Fitting a helical minibinder to a DUF6287 domain

A surface rich in glycine poses a chemical problem: it offers few side chains to grip, so a binder must work with exposed backbone as well as the hydrophobic and charged groups nearby. The site considered here, on a DUF6287 domain-containing protein from Streptococcus, mixes such loops with beta strands. All structures and binding outcomes below come from a prediction model, not from measurement.

The target sequence is: MASEQTSSGDLNIDQILNGDYTSLAGTWKNGRGQTFEFSDEGMLEGMNISSPRESSYGTVTLACGAANGAPGGFAIEVYPTGVKNPKGDHSDSSQTRLIAGQQFIDFPAEAYYYRE

The starting design, an 85-residue minibinder, is: SLKKELYELLKRELSKEVEKAKKKAKESEDAEERYKRRKKDFEKFKKLKDSNISNKTFYYIFKSLALAFNVDNSDFLKLLKKLKQ

Computed backbone of the complex, before any changes:
Amino acid sequence: MASEQTSSGDLNIDQILNGDYTSLAGTWKNGRGQTFEFSDEGMLEGMNISSPRESSYGTVTLACGAANGAPGGFAIEVYPTGVKNPKGDHSDSSQTRLIAGQQFIDFPAEAYYYRE
Amino acid sequence: SLKKELYELLKRELSKEVEKAKKKAKESEDAEERYKRRKKDFEKFKKLKDSNISNKTFYYIFKSLALAFNVDNSDFLKLLKKLKQ
Repeated sequence: MASEQTSSGDLNIDQILNGDYTSLAGTWKNGRGQTFEFSDEGMLEGMNISSPRESSYGTVTLACGAANGAPGGFAIEVYPTGVKNPKGDHSDSSQTRLIAGQQFIDFPAEAYYYRE
Repeated sequence: SLKKELYELLKRELSKEVEKAKKKAKESEDAEERYKRRKKDFEKFKKLKDSNISNKTFYYIFKSLALAFNVDNSDFLKLLKKLKQ
């Protein structure tokens, strides 16, 4: 069975939706100095990823958390270029970026993670 | 100690967020569910006080909690980076 591959800039959305996170590889950094590190194999450093879901407006959310049973699970929302946060968008949407949290809101510019 | 400072700073920030969620819980069933989830996470967090866990485990749990609650406290984030080295 073949699946249609969808890409937006340096991301492979179809692969992400199928649990292949290799197009996220590298370091992503926000304006507060926080980072996410994805290995070349798509493994998030120190945290688990599961349950990729596509939104109605063109992003993908990933369920994330520390070790099994740890408190504070959250989601990463992946924004391809040109796709904006419908709650309000203070990011540079000409670039791929990530946001993280339990509740998605109008985040300040410095909360968005960009490739380093 | 660094872990004790991180614990107290995060406790203060999480407590603020739980109170915000509690006040909003009356507004909808979704808001009540969010409050219950945050309260549950906060209770689990408090059980980590003086726990005998590795620096690596401590770092990722506290990072995950800060992300979950949208904690942007600069003193906390700076101290957390020191723990990872």

Binder helices 2 and 3 face the target loop containing P71, G72 and G73. Helix 3 also reaches target F36, M47 and F74, while helix 4 meets target Q34 and E45. Every swap is in the binder, and each variant is made from and compared with the best design so far.

The swap L65W, in helix 3, has a strongly negative predicted effect. Leucine rests against target P71 and G72, whereas tryptophan lies against target Q102 in a shifted pose. Binder D41 loses its hold on the loop, suggesting that the indole is too bulky to fit there.

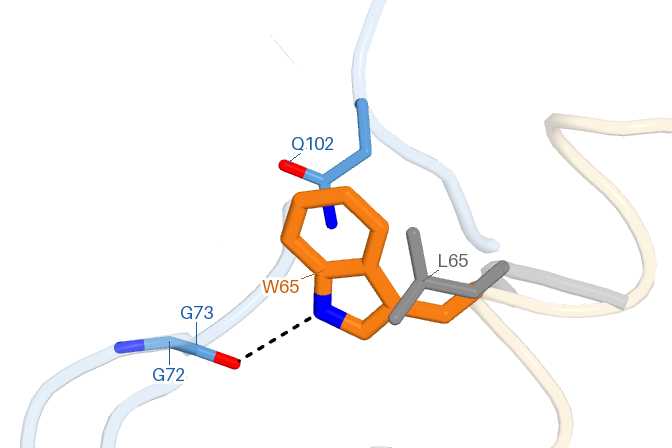
L65W near target G72, G73 and Q102, with the old binder laid onto the new pose, the old side chain gray, the new one orange and target residues blue. Each close-up shows one of several predicted models, with close polar atoms joined by dashes; the text goes by what most predictions agree on, which may be fewer bonds.

Combining F45V in helix 2 with D72Y in the loop after helix 3 puts the variant far behind in the prediction. Binder F45 only grazes target P71, and valine makes no lasting contact. Tyrosine still touches target R32 but cannot keep aspartate's salt bridge, and binder D41 loses its hydrogen bond to target G72. Either swap could be responsible.

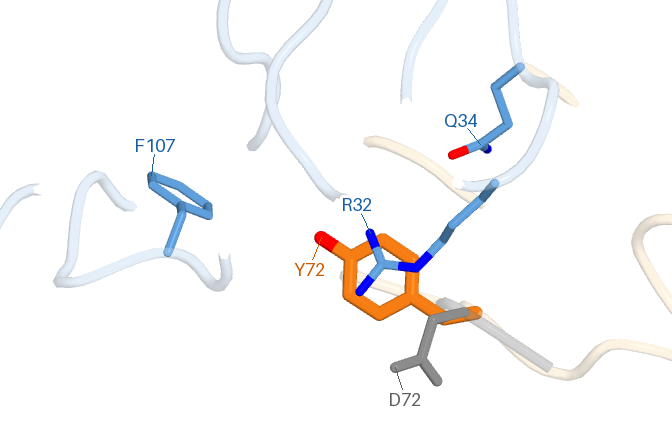
D72Y with target R32, Q34 and F107.

The variant with D41E and L65T is inferior by the score. In helix 2, the longer glutamate touches target G72 but gives up aspartate's backbone hydrogen bond there and its packing on target P71. Threonine only brushes that proline. Both swaps appear to loosen the grip on the same loop.

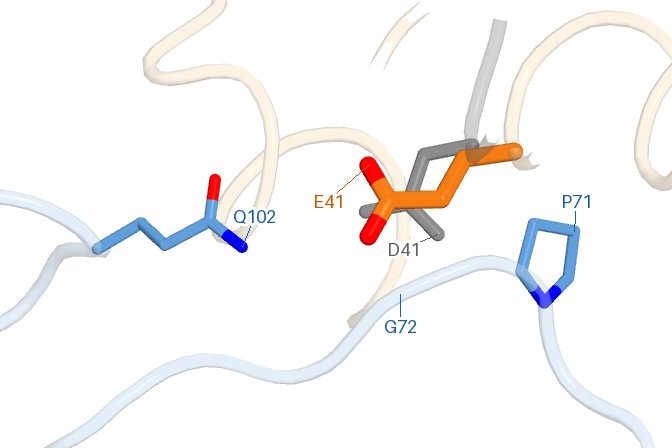
D41E with target P71, G72 and Q102.

R38M, in helix 2, leaves the prediction essentially unchanged. Arginine and methionine both just skim target Q102, so the charge seems to matter little at this stage.

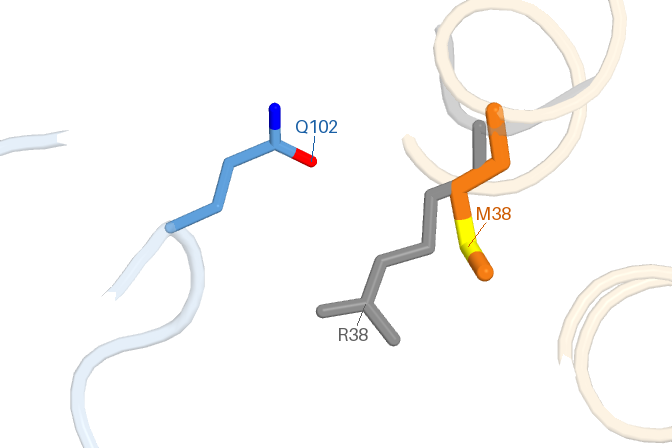
R38M beside target Q102.

With L67N in helix 3, the design is far inferior by the score. Leucine packs against target F36 and F74, while asparagine only grazes target Q34, A100 and Y113. Binder S64 also loses its hydrogen bond to target G72. A polar amide is probably a poor partner for this aromatic patch.

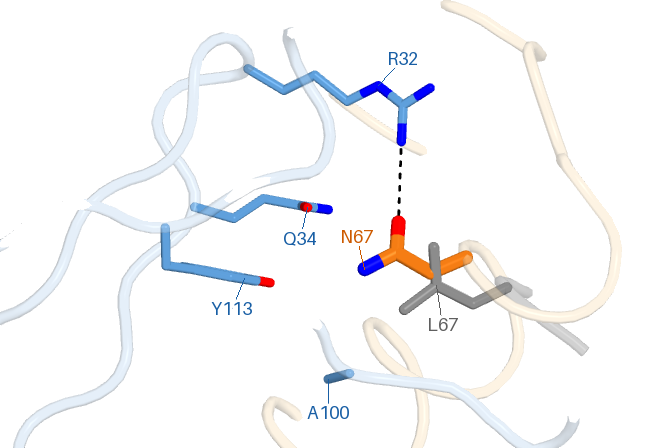
L67N near target R32, Q34, A100 and Y113, with the old binder laid onto the new pose.

The predicted effect of K44F with S64M is strongly negative. Binder K44, in helix 2, lies against target P71, and S64, in helix 3, hydrogen bonds to the backbone of target G72 while touching target F74. The variant has no reliable pose, so its contacts cannot tell us which swap is at fault.

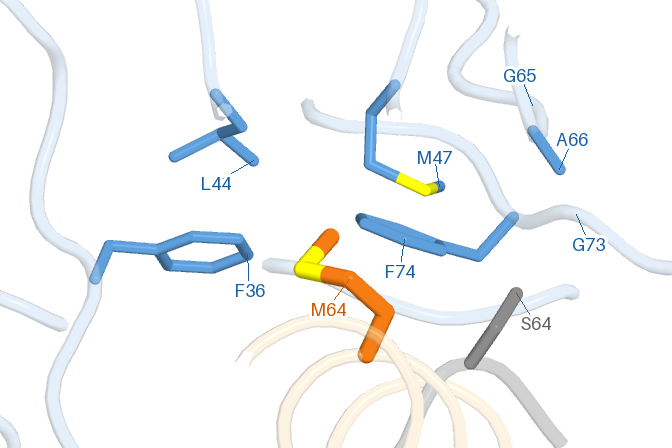
S64M among target F36, M47, G65, A66, G73 and F74.

A68I in helix 3, paired with N70H in the following loop, comes out behind in the prediction. Isoleucine adds target F74 to alanine's contacts with target G72 and Q102, and histidine grazes target R32 instead of G101. However, binder K63 lets go of target T35 and M47, and binder L67 leaves target F74. Added bulk may be displacing helix 3.

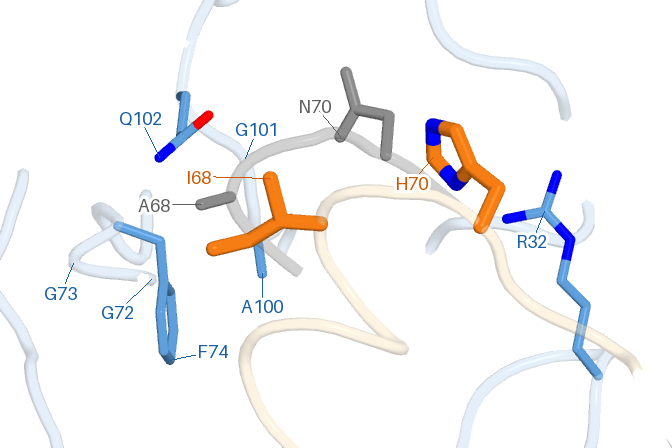
A68I and N70H near target R32, G72, F74, G101 and Q102.

S64L alone is far inferior by the score, and the model cannot settle on a pose. Like methionine, leucine is larger than serine and lacks the hydroxyl that can bond to the backbone of target G72. This position appears to need a small polar side chain.

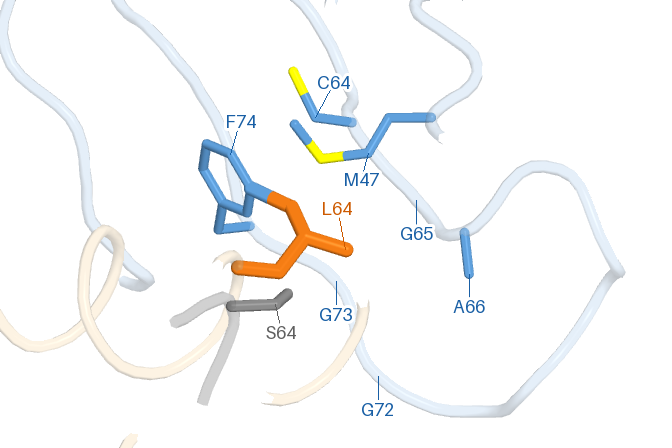
S64L among target M47, G65, A66, G72, G73 and F74.

In helix 4, L77S has a negative predicted effect. Leucine leans on target Q34, but serine makes no sustained contact, probably because it is too short.

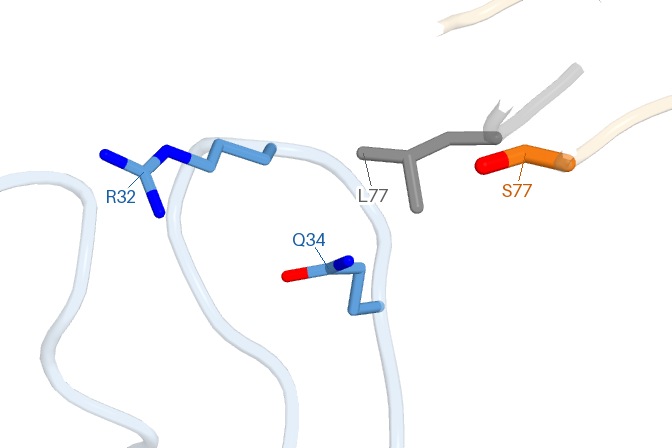
L77S near target R32 and Q34.

L77I, at the same position, comes out ahead in the prediction. Isoleucine keeps the contact with target Q34 and also packs against target R32. Both of these polar residues have hydrocarbon stems, which the differently branched side chain seems to cover better. This variant becomes the best design so far.

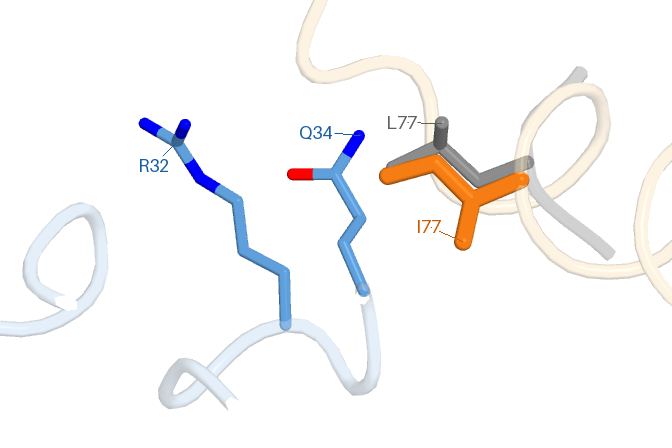
L77I near target R32 and Q34.

Making Y60I and K63F together in helix 3 is inferior by the score. Isoleucine trades tyrosine's hydrogen bond to target E45 for packing on target A66. Phenylalanine touches target F36 and M47 but loses lysine's hydrogen bond to the backbone of target T35. Binder K56 gains a salt bridge, yet binder D72 and K84 lose theirs, and S64 loses its bond to target G72. The new packing apparently fails to repay the polar losses.

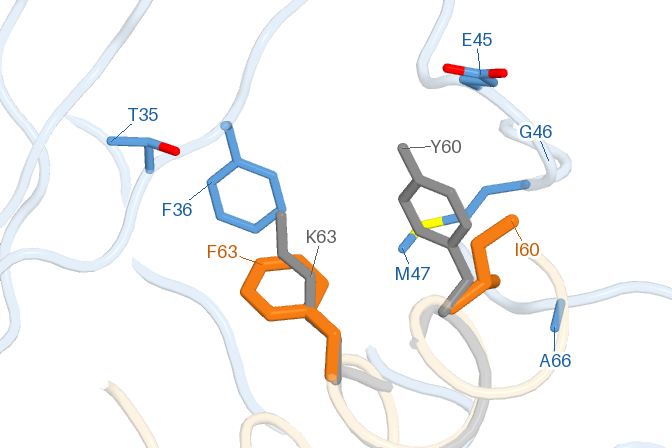
Y60I and K63F with target T35, F36, E45, G46, M47 and A66.

T57D, in helix 3, is neutral by the score. Neither threonine nor aspartate makes a lasting contact with the target, and the swap is not kept.

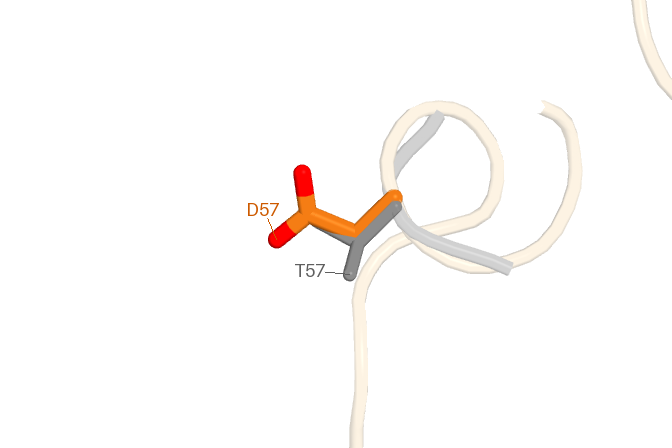
T57D, with no target residue close enough to be drawn.

For L65V with L67T, the predicted effect is positive. Valine keeps target P71 while releasing G72, and threonine keeps target F74 while exchanging F36 for A100. Binder K63 now reaches target F36 and binder D41 hydrogen bonds to target Q102, although the salt bridge from binder K84 disappears. Unlike asparagine, threonine has a methyl group to offer the aromatic patch, and the smaller pair may let helix 3 sit more snugly. Neither swap is tested alone, and both join L77I in the best design so far.

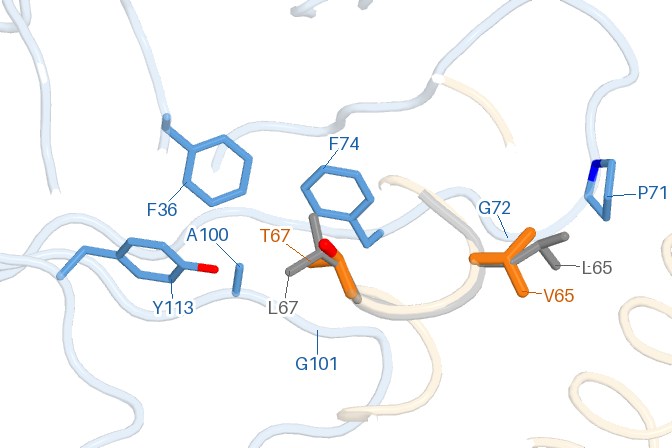
L67T and L65V with target F36, P71, G72, F74 and A100.

The variant carrying R34L and T57D is superior by the score. In helix 2, arginine packs against target Q103, whereas leucine covers both Q102 and Q103. Binder L48 gains target P71, and binder K63 and K84 form salt bridges with target E37 and E45, respectively. Since D57 stays clear of the target and was neutral in an earlier background, leucine is the likelier cause, perhaps by fitting the glutamine stems better. Both swaps enter the best design so far.

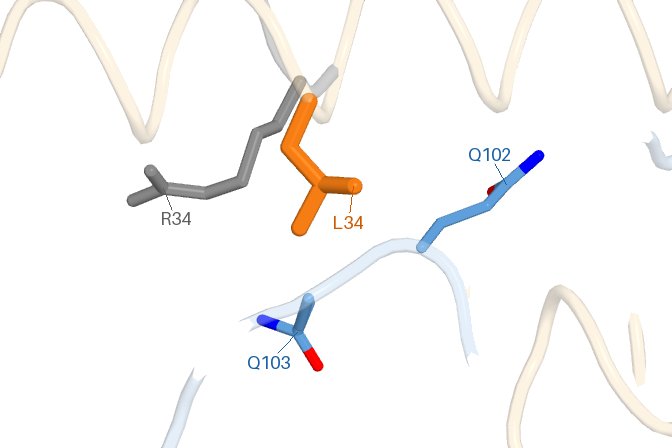
R34L with target Q102 and Q103.

Y60I with D75E comes out about level in the prediction. Isoleucine gives up the hydrogen bond to target E45 but adds packing on target M47 and A66, while binder K63 loses its salt bridge. Gains and losses may cancel. Position 75, in helix 4, has no lasting target contact with either acid.

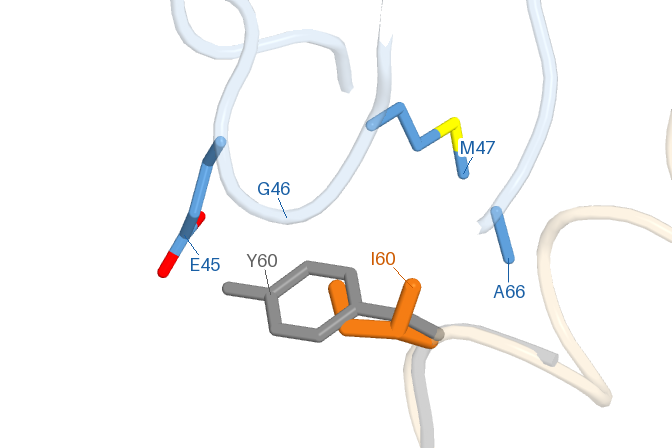
Y60I with target E45, G46, M47 and A66.

Together, F42A and K63F have a negative predicted effect. Position 42, in helix 2, has no regular contact with the target, though removing its ring could affect the binder's own packing. At position 63, phenylalanine adds target Q34 but forfeits the hydrogen bond to target T35 and the salt bridge to target E37. Both variants containing K63F fall behind, which suggests, without isolating it, that lysine's amino group matters.

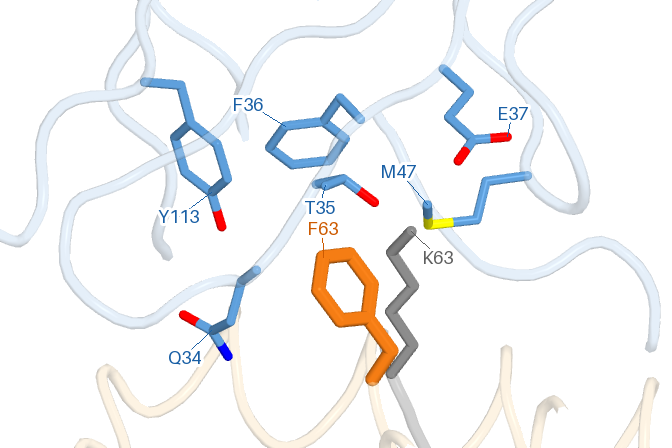
K63F with target Q34, T35, F36, E37 and M47.

Pairing Y60I with A66S makes no appreciable difference to the score. Binder position 66, in helix 3, holds no steady target contact as alanine or serine. Isoleucine again exchanges target E45 for M47 and A66, and the salt bridge from binder K63 is again lost.

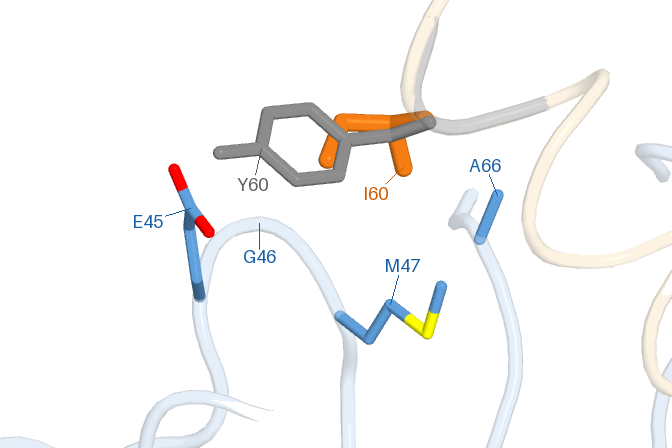
Y60I beside target E45, G46, M47 and A66.

D50N with Y60I is also about even in the prediction. Position 50, in a binder loop, stays off the target. Isoleucine makes the same exchange, while binder K63 loses its salt bridge and S64 its contact with target F74. Position 60 seems to accept either residue, so these pairings bring nothing to carry forward.

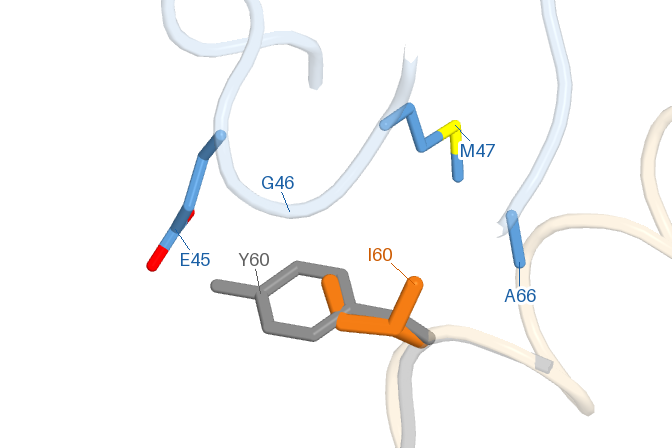
Y60I near target E45, G46, M47 and A66.

R37N with D72W comes out behind in the prediction. In helix 2, arginine hydrogen bonds to the backbone of target G73 and lies against target Q102, and the shorter asparagine does neither. Tryptophan touches target R32, as aspartate does, but binder N70 and K81 lose contacts with target A100 and G33. The loss of arginine's reach is a plausible cause, though tryptophan may contribute.

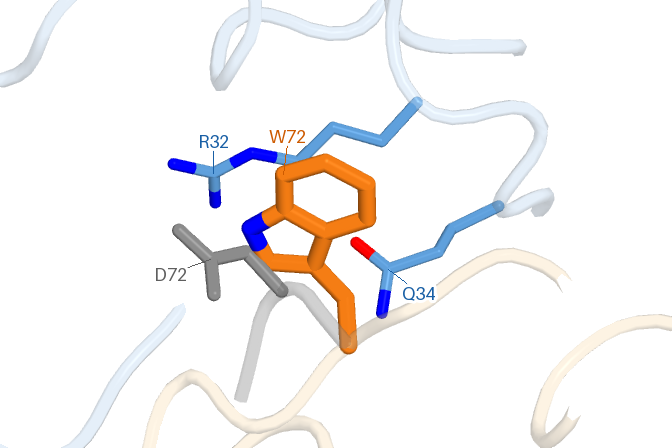
D72W near target R32 and Q34.

The best design overall carries R34L, T57D, L65V, L67T and L77I. It is far superior to the start by the score, and its interface is predicted with confidence.

Its sequence is: SLKKELYELLKRELSKEVEKAKKKAKESEDAEELYKRRKKDFEKFKKLKDSNISNKDFYYIFKSVATAFNVDNSDFIKLLKKLKQ

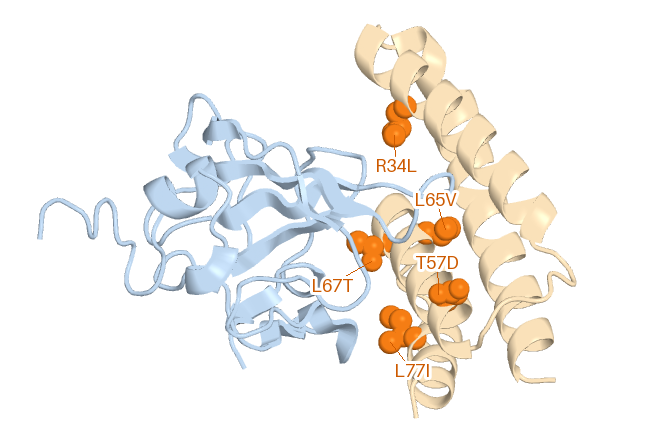
The final complex, with the target pale blue, the binder pale orange and the side chains that differ from the start as orange spheres.

For this target, the predictions favor polar side chains that reach exposed backbone: binder R37 to target G73, D41 and S64 to target G72, and K63 to target T35, with a salt bridge to target E37. The clearest evidence is for keeping S64. Beside target P71, G72 and F74, they favor compact residues, with binder V65 and T67 as a pair and alanine at 68. At the edges, they favor branched hydrocarbons against long polar side chains: binder L34 on target Q102 and Q103, and binder I77 on target R32 and Q34. Binder position 60 appears to tolerate tyrosine or isoleucine. They disfavor large hydrophobic residues at binder position 64, tryptophan at 65, asparagine at 67 and serine at 77. Aromatics at binder positions 63 and 72 also look unpromising, although those swaps appear only in combination with others.